The target was a CcdB family protein from Enterobacterales, a family best known for toxins that poison DNA gyrase. The binding site spanned helices, strands and loops, mixing charged side chains with hydrophobic patches.

Target sequence: MQYVVYRTKGKNPDFPLMVDITSDIIGRINRRLVIPLMPSERLNGSPIPKRLTPVLLLNGAEYVLMTHEAATVPHTALGEEFCNASYCKGVIKSAFNFLTDGID

The starting binder was an antibody Fv: VH: EVQLVQSGAEVKKPGSSVKVSCKASGYTFSNYIISWVRQAPGQGLEWMGEIDIKFGLTYYAQKFQGRVTITADESTSTAYMELSSLRSEDTAVYYCAREDYYYYDYLDYWGQGTLVTVSS VL: NFMLTQPHSVSESPGKTVTISCTRSSGDEGPPLYQWYQQRPGSAPTTVIYRVKYRASGVPDRFSGSIDSSSNSASLTISGLKTEDEADYYCQSYGNDNLDMVFGGGTKLTVL

Co-folded model of the target and the binder:
Amino acid sequence: MQYVVYRTKGKNPDFPLMVDITSDIIGRINRRLVIPLMPSERLNGSPIPKRLTPVLLLNGAEYVLMTHEAATVPHTALGEEFCNASYCKGVIKSAFNFLTDGID
Amino acid sequence: EVQLVQSGAEVKKPGSSVKVSCKASGYTFSNYIISWVRQAPGQGLEWMGEIDIKFGLTYYAQKFQGRVTITADESTSTAYMELSSLRSEDTAVYYCAREDYYYYDYLDYWGQGTLVTVSS
Amino acid sequence: NFMLTQPHSVSESPGKTVTISCTRSSGDEGPPLYQWYQQRPGSAPTTVIYRVKYRASGVPDRFSGSIDSSSNSASLTISGLKTEDEADYYCQSYGNDNLDMVFGGGTKLTVL
């Protein structure tokens, strides 16, 4: 479901959470477009533009939206619902637009 | 130690421009964002815009779009804010402030402020 | 487009507790991230609280922050008030559709 954050299925996944950004108008499809989420304390790499990778507060904890790691996954890769992030949809949409359209 | 040192106070006429400098020291300049915030006499804080120095990206508050230009010179570790078409209501103290790029989304160090007075 | 509303002023006696509110003005689906800045007369602002609840370096633990997402508001709480806490306090958050900073109008804290 769009803007719902799910736990990543599997043992020791690269990213513990992912947010589904697939439009609800499309309905049930086999693959979902997702953006991975990483706990903010694990961010060690080279800088990337801050507005591409905003920090979100999810269930009282801080996660980096890894917009540049957006991918399609099988719907079966989506585990348990972690939270509904629709309250952040504006920031999530802005980050994704930055990725696809550049600086607007 | 981290320091942001701003240029001195200025008196300007309406319709002119002002360019305020902010020289950074004590850290890697390109790893941080510089924001510009102003405060009119007896009033609150107002965000004007920011520069992501590493990527050369600028963002401006809608109110100032078209009048404000924020730049940085990495060779001198100096950020600049230029405000054009000055009006009397632009009389304010102008601050530069640093934002941590990764771990702290707040303005952790502030310059001393630059008073710009716009009077005829 | 939204505003952050703070009470114009609050006052309380030394040793008591004060809470300063910061409320978003419109239906809000932006990130619930809030910062609090303290400004003494003639000085630049300094940070007291970031990301809702974390104290900046050197800030006493009598300063705390919280959020009430159901009312789109954040709060700064100062317990054990001291006369040196007398200052202007600004909340700051982000726009609904981007990360542009937005400041509240400020609250003058008087310690009687």
């Amino acid at each position: 479901m769009q803007y719902v954050v799910y736990r990543t299925k599997g043992k020791n996944p690269d990213f513990p959470l992912m947010v589904d950004i697939t439009s609800d108008i499309i309905g049930r499809i086999n693959r979902r477009l997702v953006i991975p989420l990483m706990p903010s304390e694990r961010l060690n790499g080279s800088p990337i533009p801050k507005r591409l990778t905003p920090v979100l507060l999810l269930n009282g904890a801080e996660y980096v939206l890894m917009t540049h790691e957006a991918a399609t996954v099988p719907h079966t890769a989506l585990g348990e619902e972690f939270c509904n992030a629709s309250y952040c949809k504006g920031v999530i949409k802005s980050a994704f637009n930055f990725l696809t359209d550049g600086i607007d | 130690e981290v320091q942001l040192v701003q240029s001195g106070a200025e008196v300007k006429k309406p319709g002119s421009s002002v360019k305020v400098s902010c020289k950074a020291s004590g850290y890697t300049f390109s790893n941080y964002i510089i924001s510009w915030v102003r405060q009119a006499p007896g009033q609150g804080l107002e965000w004007m815009g920011e520069i992501d120095i590493k990527f050369g990206l600028t963002y401006y508050a809608q109110k100032f779009q078209g009048r404000v230009t924020i730049t940085a010179d990495e060779s001198t570790s100096t950020a600049y804010m230029e405000l054009s078409s000055l009006r009397s209501e632009d009389t304010a103290v102008y601050y530069c402030a640093r934002e941590d790029y990764y771990y702290y989304d707040y303005l952790d160090y502030w310059g001393q402020g630059t008073l710009v007075t716009v009077s005829s | 487009n939204f505003m952050l509303t703070q009470p114009h002023s609050v006052s309380e006696s030394p040793g008591k507790t004060v809470t300063i509110s910061c409320t978003r003005s419109s239906g809000d689906e932006g990130p619930p991230l809030y910062q609090w800045y303290q400004q003494r007369p003639g000085s630049a602002p300094t940070t007291v609280i970031y990301r809702v609840k974390y104290r900046a370096s050197g800030v006493p633990d009598r300063f705390s922050g919280s959020i009430d997402s159901s009312s789109n508001s954040a709060s700064l709480t100062i317990s054990g008030l001291k006369t040196e806490d007398e200052a202007d306090y600004y909340c700051q958050s982000y726009g609904n559709d981007n990360l542009d900073m937005v400041f509240g109008g400020g609250t003058k804290l008087t310690v009687l």

Every structure and binding outcome here was computed, and none came from an experiment. Binder residues carry H: for the heavy chain or L: for the light chain and are numbered sequentially along each; target residues have no prefix. Each design was made from the incumbent, the best design up to that point.

## Design 1: H:I33V and L:D100K

H:I33 rested against K50, and L:D100 formed a salt bridge with R51. The substitutions were predicted to impair binding severely, and no reliable pose emerged. Lysine near R51 probably introduced repulsion, although the shorter valine may also have cost packing.

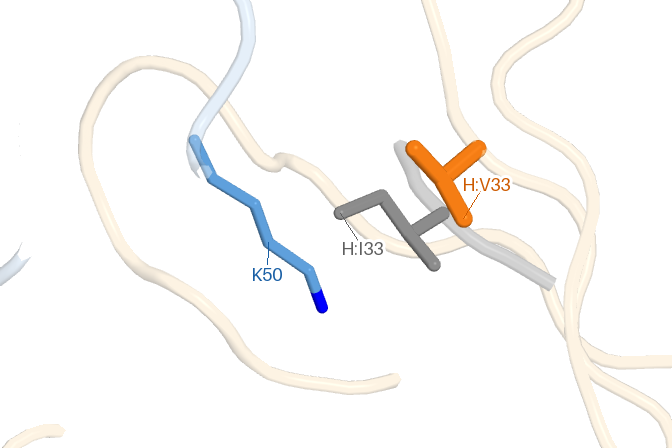
H:I33V beside K50, with the old side chain in gray, the new in orange and the target in blue. Dashes in these pictures mark polar contacts in a single prediction; the text goes by what most predictions agree on, which may be fewer bonds.

## Design 2: H:F55Y and H:Y102G

H:F55 lay across P47, I48 and P49, while H:Y102 touched S46 and P47 and hydrogen-bonded to the S46 backbone. Predicted affinity was essentially unchanged, so the incumbent stayed.

H:Y55 kept the ring's contacts and added a hydrogen bond to the P47 backbone, whereas H:G102 only grazed G45. H:Y59 and H:Y103 gained packing. Gains and losses may have cancelled, or neither substitution mattered much.

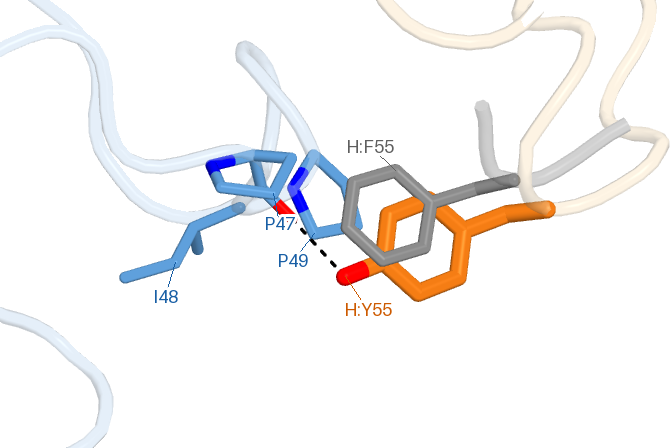
H:F55Y with P47, I48 and P49.

## Design 3: H:E50R and L:E29N

H:E50 made a salt bridge with R51, and L:E29 leaned on Y87. The modelled interaction got much weaker, leaving the antibody's placement uncertain. The likelier cause was turning R51's acidic partner into another arginine, though the substitutions were not tested separately.

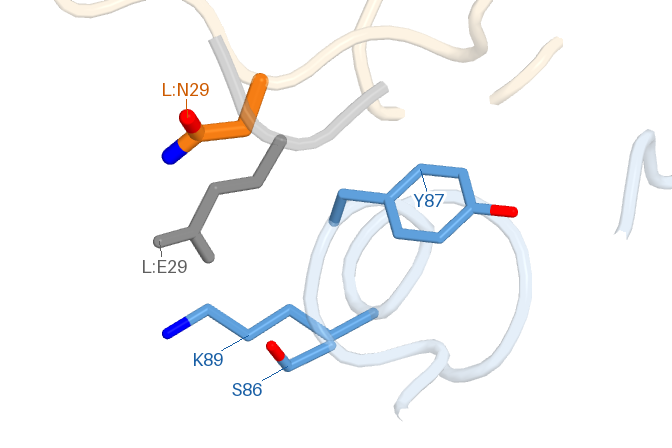
L:E29N, laid onto the earlier design's pose, with S86, Y87 and K89.

## Design 4: L:L33F and L:D100F

Phenylalanines replaced L:L33, which contacted V55, and L:D100, which paired with R51. This design ranked far worse. Without a dependable pose, the reason stayed unclear, but either ring might have crowded the interface.

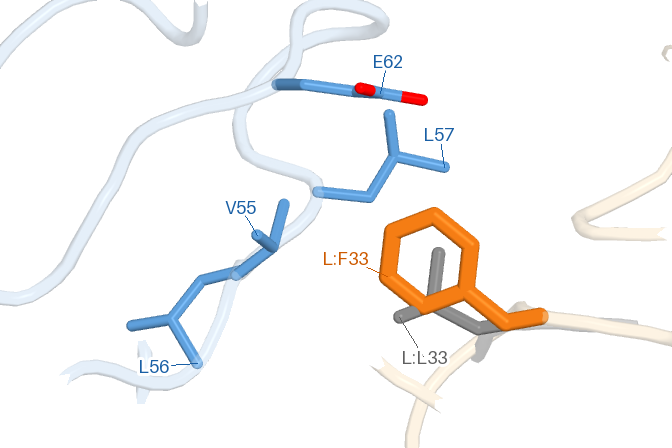
L:L33F with V55, L56, L57 and E62.

## Design 5: L:E29V and L:P31A

In CDR-L1, L:E29 touched Y87 and L:P31 touched V91. Predicted affinity increased sharply, and this design became the incumbent.

L:V29 made no consistent contact, but L:A31 settled against Y87 and C88. Elsewhere, H:Y104 gained a hydrogen bond to T53 and packing with V55, and H:Y59 reached I103. Some contacts disappeared, including the L:D100 salt bridge to R51. Exchanging rigid proline for small alanine plausibly let the antibody seat better, though valine may have contributed.

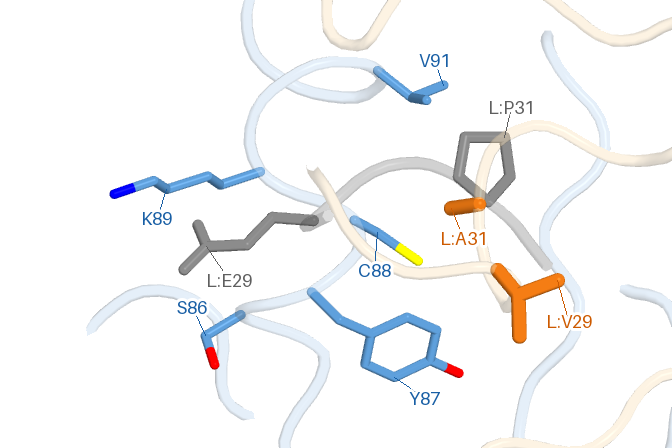
L:P31A and L:E29V near Y87, C88 and V91.

## Design 6: H:K54G and L:Y94D

H:K54 lay against P47, and L:Y94 hydrogen-bonded to K50. The variant was predicted to bind far more weakly and could not be placed with confidence. Aspartate might seem a natural partner for K50, but perhaps it lacked tyrosine's reach. Glycine, meanwhile, offered P47 no side chain.

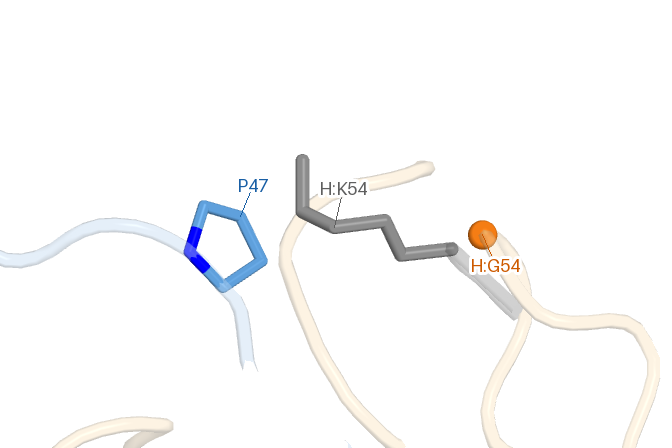
H:K54G beside P47.

## Design 7: L:A31E and L:D97P

L:A31 sat against Y87 and C88, while L:D97 made a backbone hydrogen bond to S94. Together the substitutions made the modelled interaction much weaker.

L:P97 kept that bond and touched G90, but L:E31 merely brushed L56, Y87 and V91. The pose shifted, and H:Y104 lost T53 and V55. Glutamate was probably too large or too polar for alanine's niche, although proline could also have strained CDR-L3.

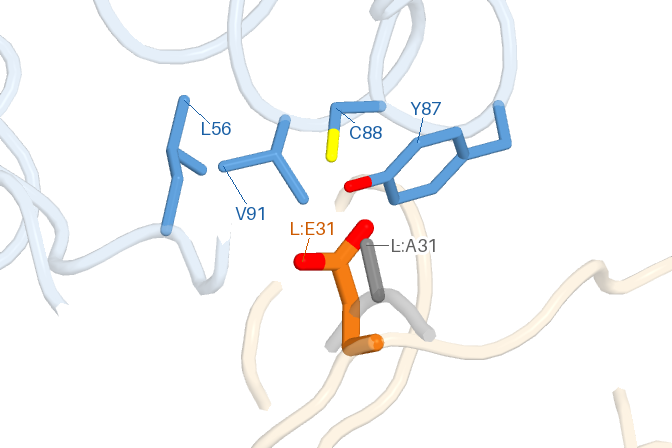
L:A31E with L56, Y87, C88 and V91.

## Design 8: L:A31P and L:L33F

Proline returned in place of L:A31, the neighbor of Y87 and C88, and phenylalanine replaced L:L33 beside V55. Predicted affinity decreased steeply.

L:F33 spread over V55, L56, L57 and E62, yet L:P31 scarcely reached V91. L:D28 lost Y87, and H:Y104 lost its bond to T53. Broader contact at one position apparently could not make up for a poorly seated loop.

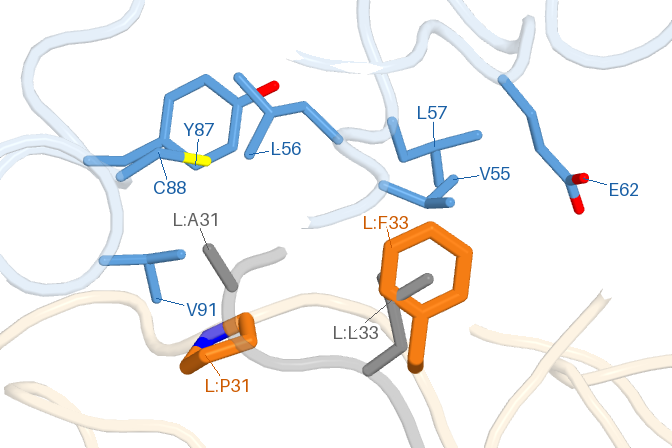
L:L33F and L:A31P with target residues including V55, E62, Y87 and V91.

## Design 9: L:A31V and L:N98D

L:A31 contacted Y87 and C88; L:N98 touched V91 and made a backbone hydrogen bond to R51. The result ranked far below the incumbent.

L:V31 met V91 instead, and L:D98 only skimmed R51 and V91. As in designs 7 and 8, the L:D100 salt bridge returned without rescuing the design. Even valine may have been too bulky at L:31, though the new aspartate could share the blame.

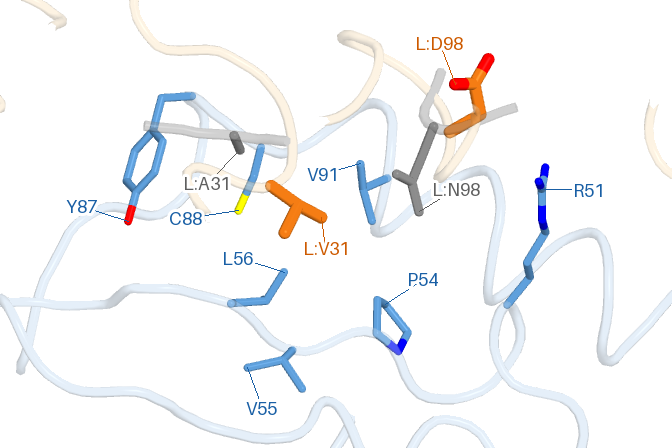
L:A31V and L:N98D with target residues including R51, Y87, C88 and V91.

## Design 10: H:F55M and H:Y59R

In CDR-H2, H:F55 covered P47 through P49, and H:Y59 lay against R51 and I103. Replacing both rings was predicted to impair binding.

H:M55 contacted F98 instead, and neighbors H:K54 and H:L57 lost P47 and P49, respectively. H:R59 brought positive charge close to R51. Lost packing and repulsion were both plausible causes.

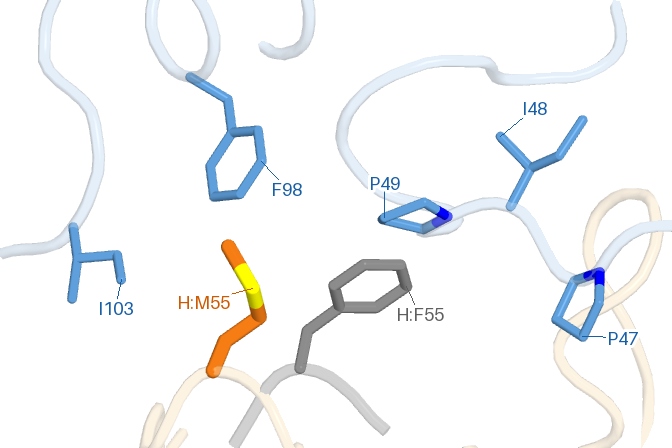
H:F55M with P47, I48, P49, F98 and I103.

## Design 11: H:F55I and H:Y59Q

The same rings, one over P47 through P49 and the other against R51 and I103, became isoleucine and glutamine. The modelled interaction got weaker.

H:I55 hardly reached F98, and H:Q59 made only glancing contact with R51. With no added charge this time, losing aromatic packing was the simplest explanation for both designs.

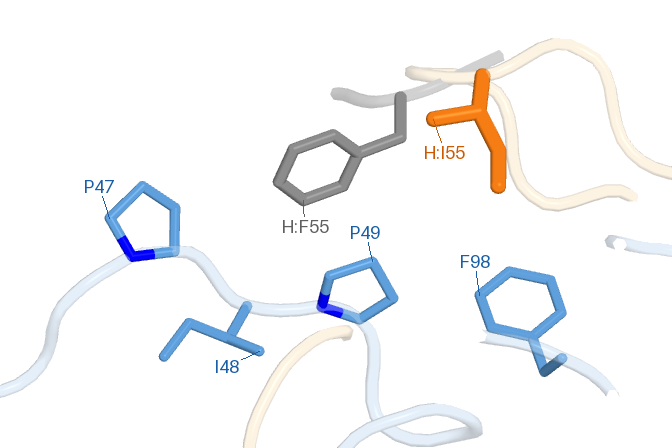
H:F55I with P47, I48, P49 and F98.

## Design 12: H:E99R and L:N96Q

H:E99 packed against K50 and formed a salt bridge with it, whereas L:N96 lightly touched G90 and V91. Predicted affinity decreased greatly, and no trustworthy pose remained. Reversing the charge beside K50 seemed a likelier cause than lengthening a peripheral amide.

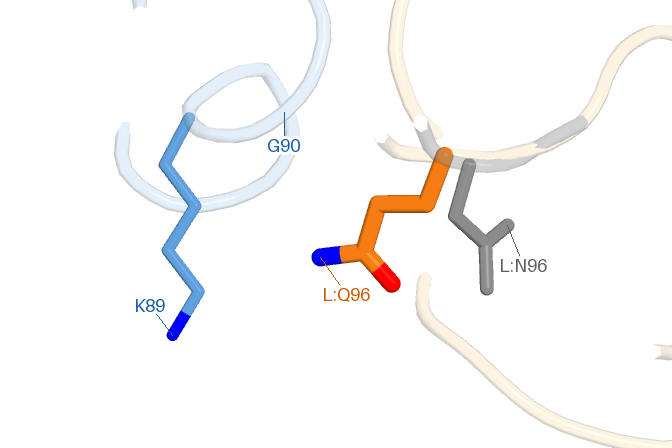
L:N96Q near K89 and G90.

## Design 13: H:Y102K and L:Y54K

In the incumbent, H:Y102 only grazed P47, while L:Y54 touched and hydrogen-bonded to E62. The variant was predicted to bind more tightly, and both substitutions were carried forward.

H:K102 found no lasting partner, but L:K54 kept the packing against E62 and formed a salt bridge with it. That charge pairing probably drove the gain.

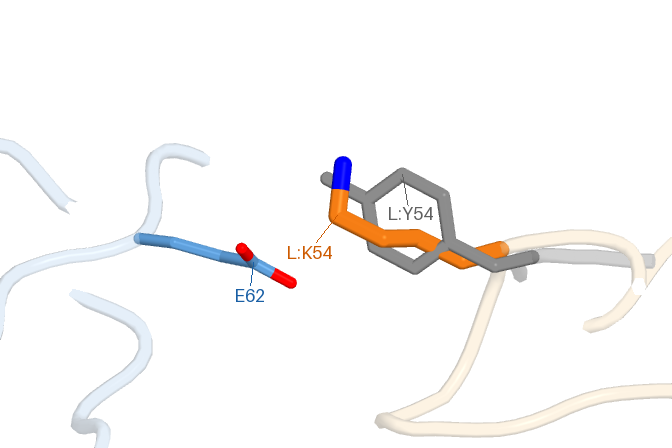
L:Y54K beside E62.

## Design 14: L:K54Y and L:N98G

L:K54, paired with E62, reverted to tyrosine, and L:N98, against V91, became glycine. This design ranked worse than the new incumbent.

L:Y54 still touched E62 but without a salt bridge, and L:G98 had little contact with V91. L:P32 also lost V91, and L:Y94 lost its bond to K50. The result fitted a useful role for the salt bridge, although glycine may also have loosened CDR-L3.

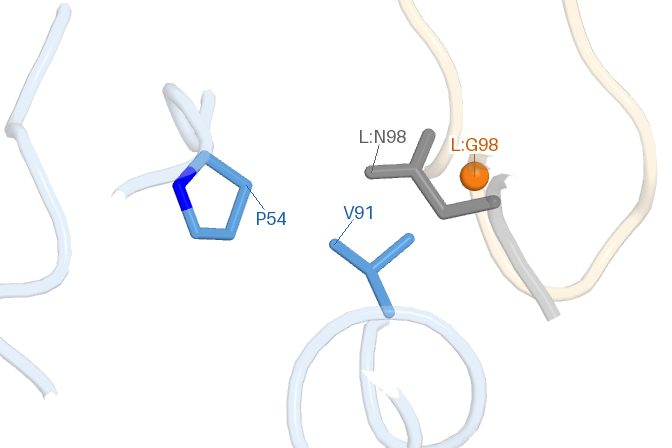
L:N98G with P54 and V91.

## Design 15: H:I33Y and H:Y101N

H:I33 rested on K50, and H:Y101 on P47. The pair of substitutions was predicted to impair binding substantially.

H:Y33 still contacted K50, but H:N101 had no stable contact. H:K54 lost P47, L:P32 lost V91, and L:Y94 lost its bond to K50. Crowding near K50, uncovering P47, or both could have been responsible.

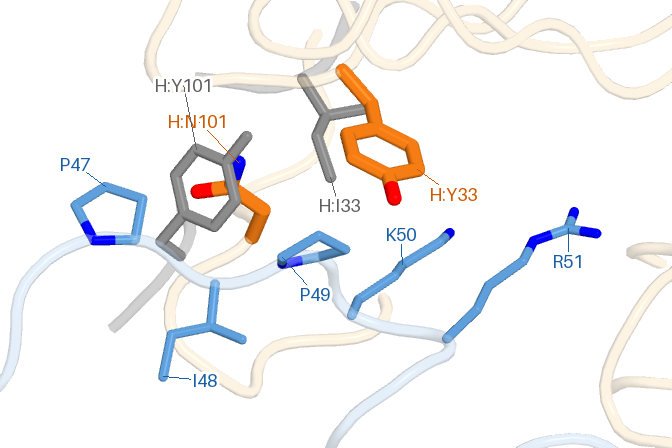
H:I33Y and H:Y101N with P47 through R51.

## The final design and what the target favored

Design 13 was the best overall. It carried L:E29V, L:P31A, L:Y54K and H:Y102K, and was predicted to bind far more tightly than the starting antibody.

Final sequence: VH: EVQLVQSGAEVKKPGSSVKVSCKASGYTFSNYIISWVRQAPGQGLEWMGEIDIKFGLTYYAQKFQGRVTITADESTSTAYMELSSLRSEDTAVYYCAREDYKYYDYLDYWGQGTLVTVSS VL: NFMLTQPHSVSESPGKTVTISCTRSSGDVGAPLYQWYQQRPGSAPTTVIYRVKKRASGVPDRFSGSIDSSSNSASLTISGLKTEDEADYYCQSYGNDNLDMVFGGGTKLTVL

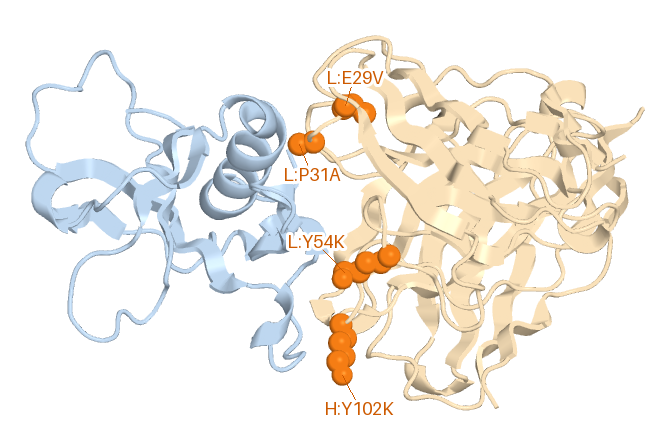
The final complex, with the target in pale blue, the binder in pale orange and side chains that differ from the start as orange spheres.

Because substitutions came in pairs, preferences at single positions remained inferences. The predictions favored complementary charges: acidic H:E99 and H:D105 at K50, acidic H:E50 at R51, and basic L:R51 and L:K54 at E62. Around K50, they also favored keeping the packing of H:I33 and the hydrogen bond from L:Y94.

For the hydrophobic patches, they favored aromatic rings at H:55 and H:101 against the P47 loop and at H:59 against R51 and I103, with H:Y104 and L:L33 covering V55. Beside C88, they favored a small residue at L:31, where designs with alanine outranked those with proline, valine or glutamate.

The predictions argued against adding positive charge near K50 or R51, stripping side chains away from P47, and putting bulky rings at H:33 or L:33. An extra contact or a recovered salt bridge was no guarantee of higher predicted affinity when contacts elsewhere gave way.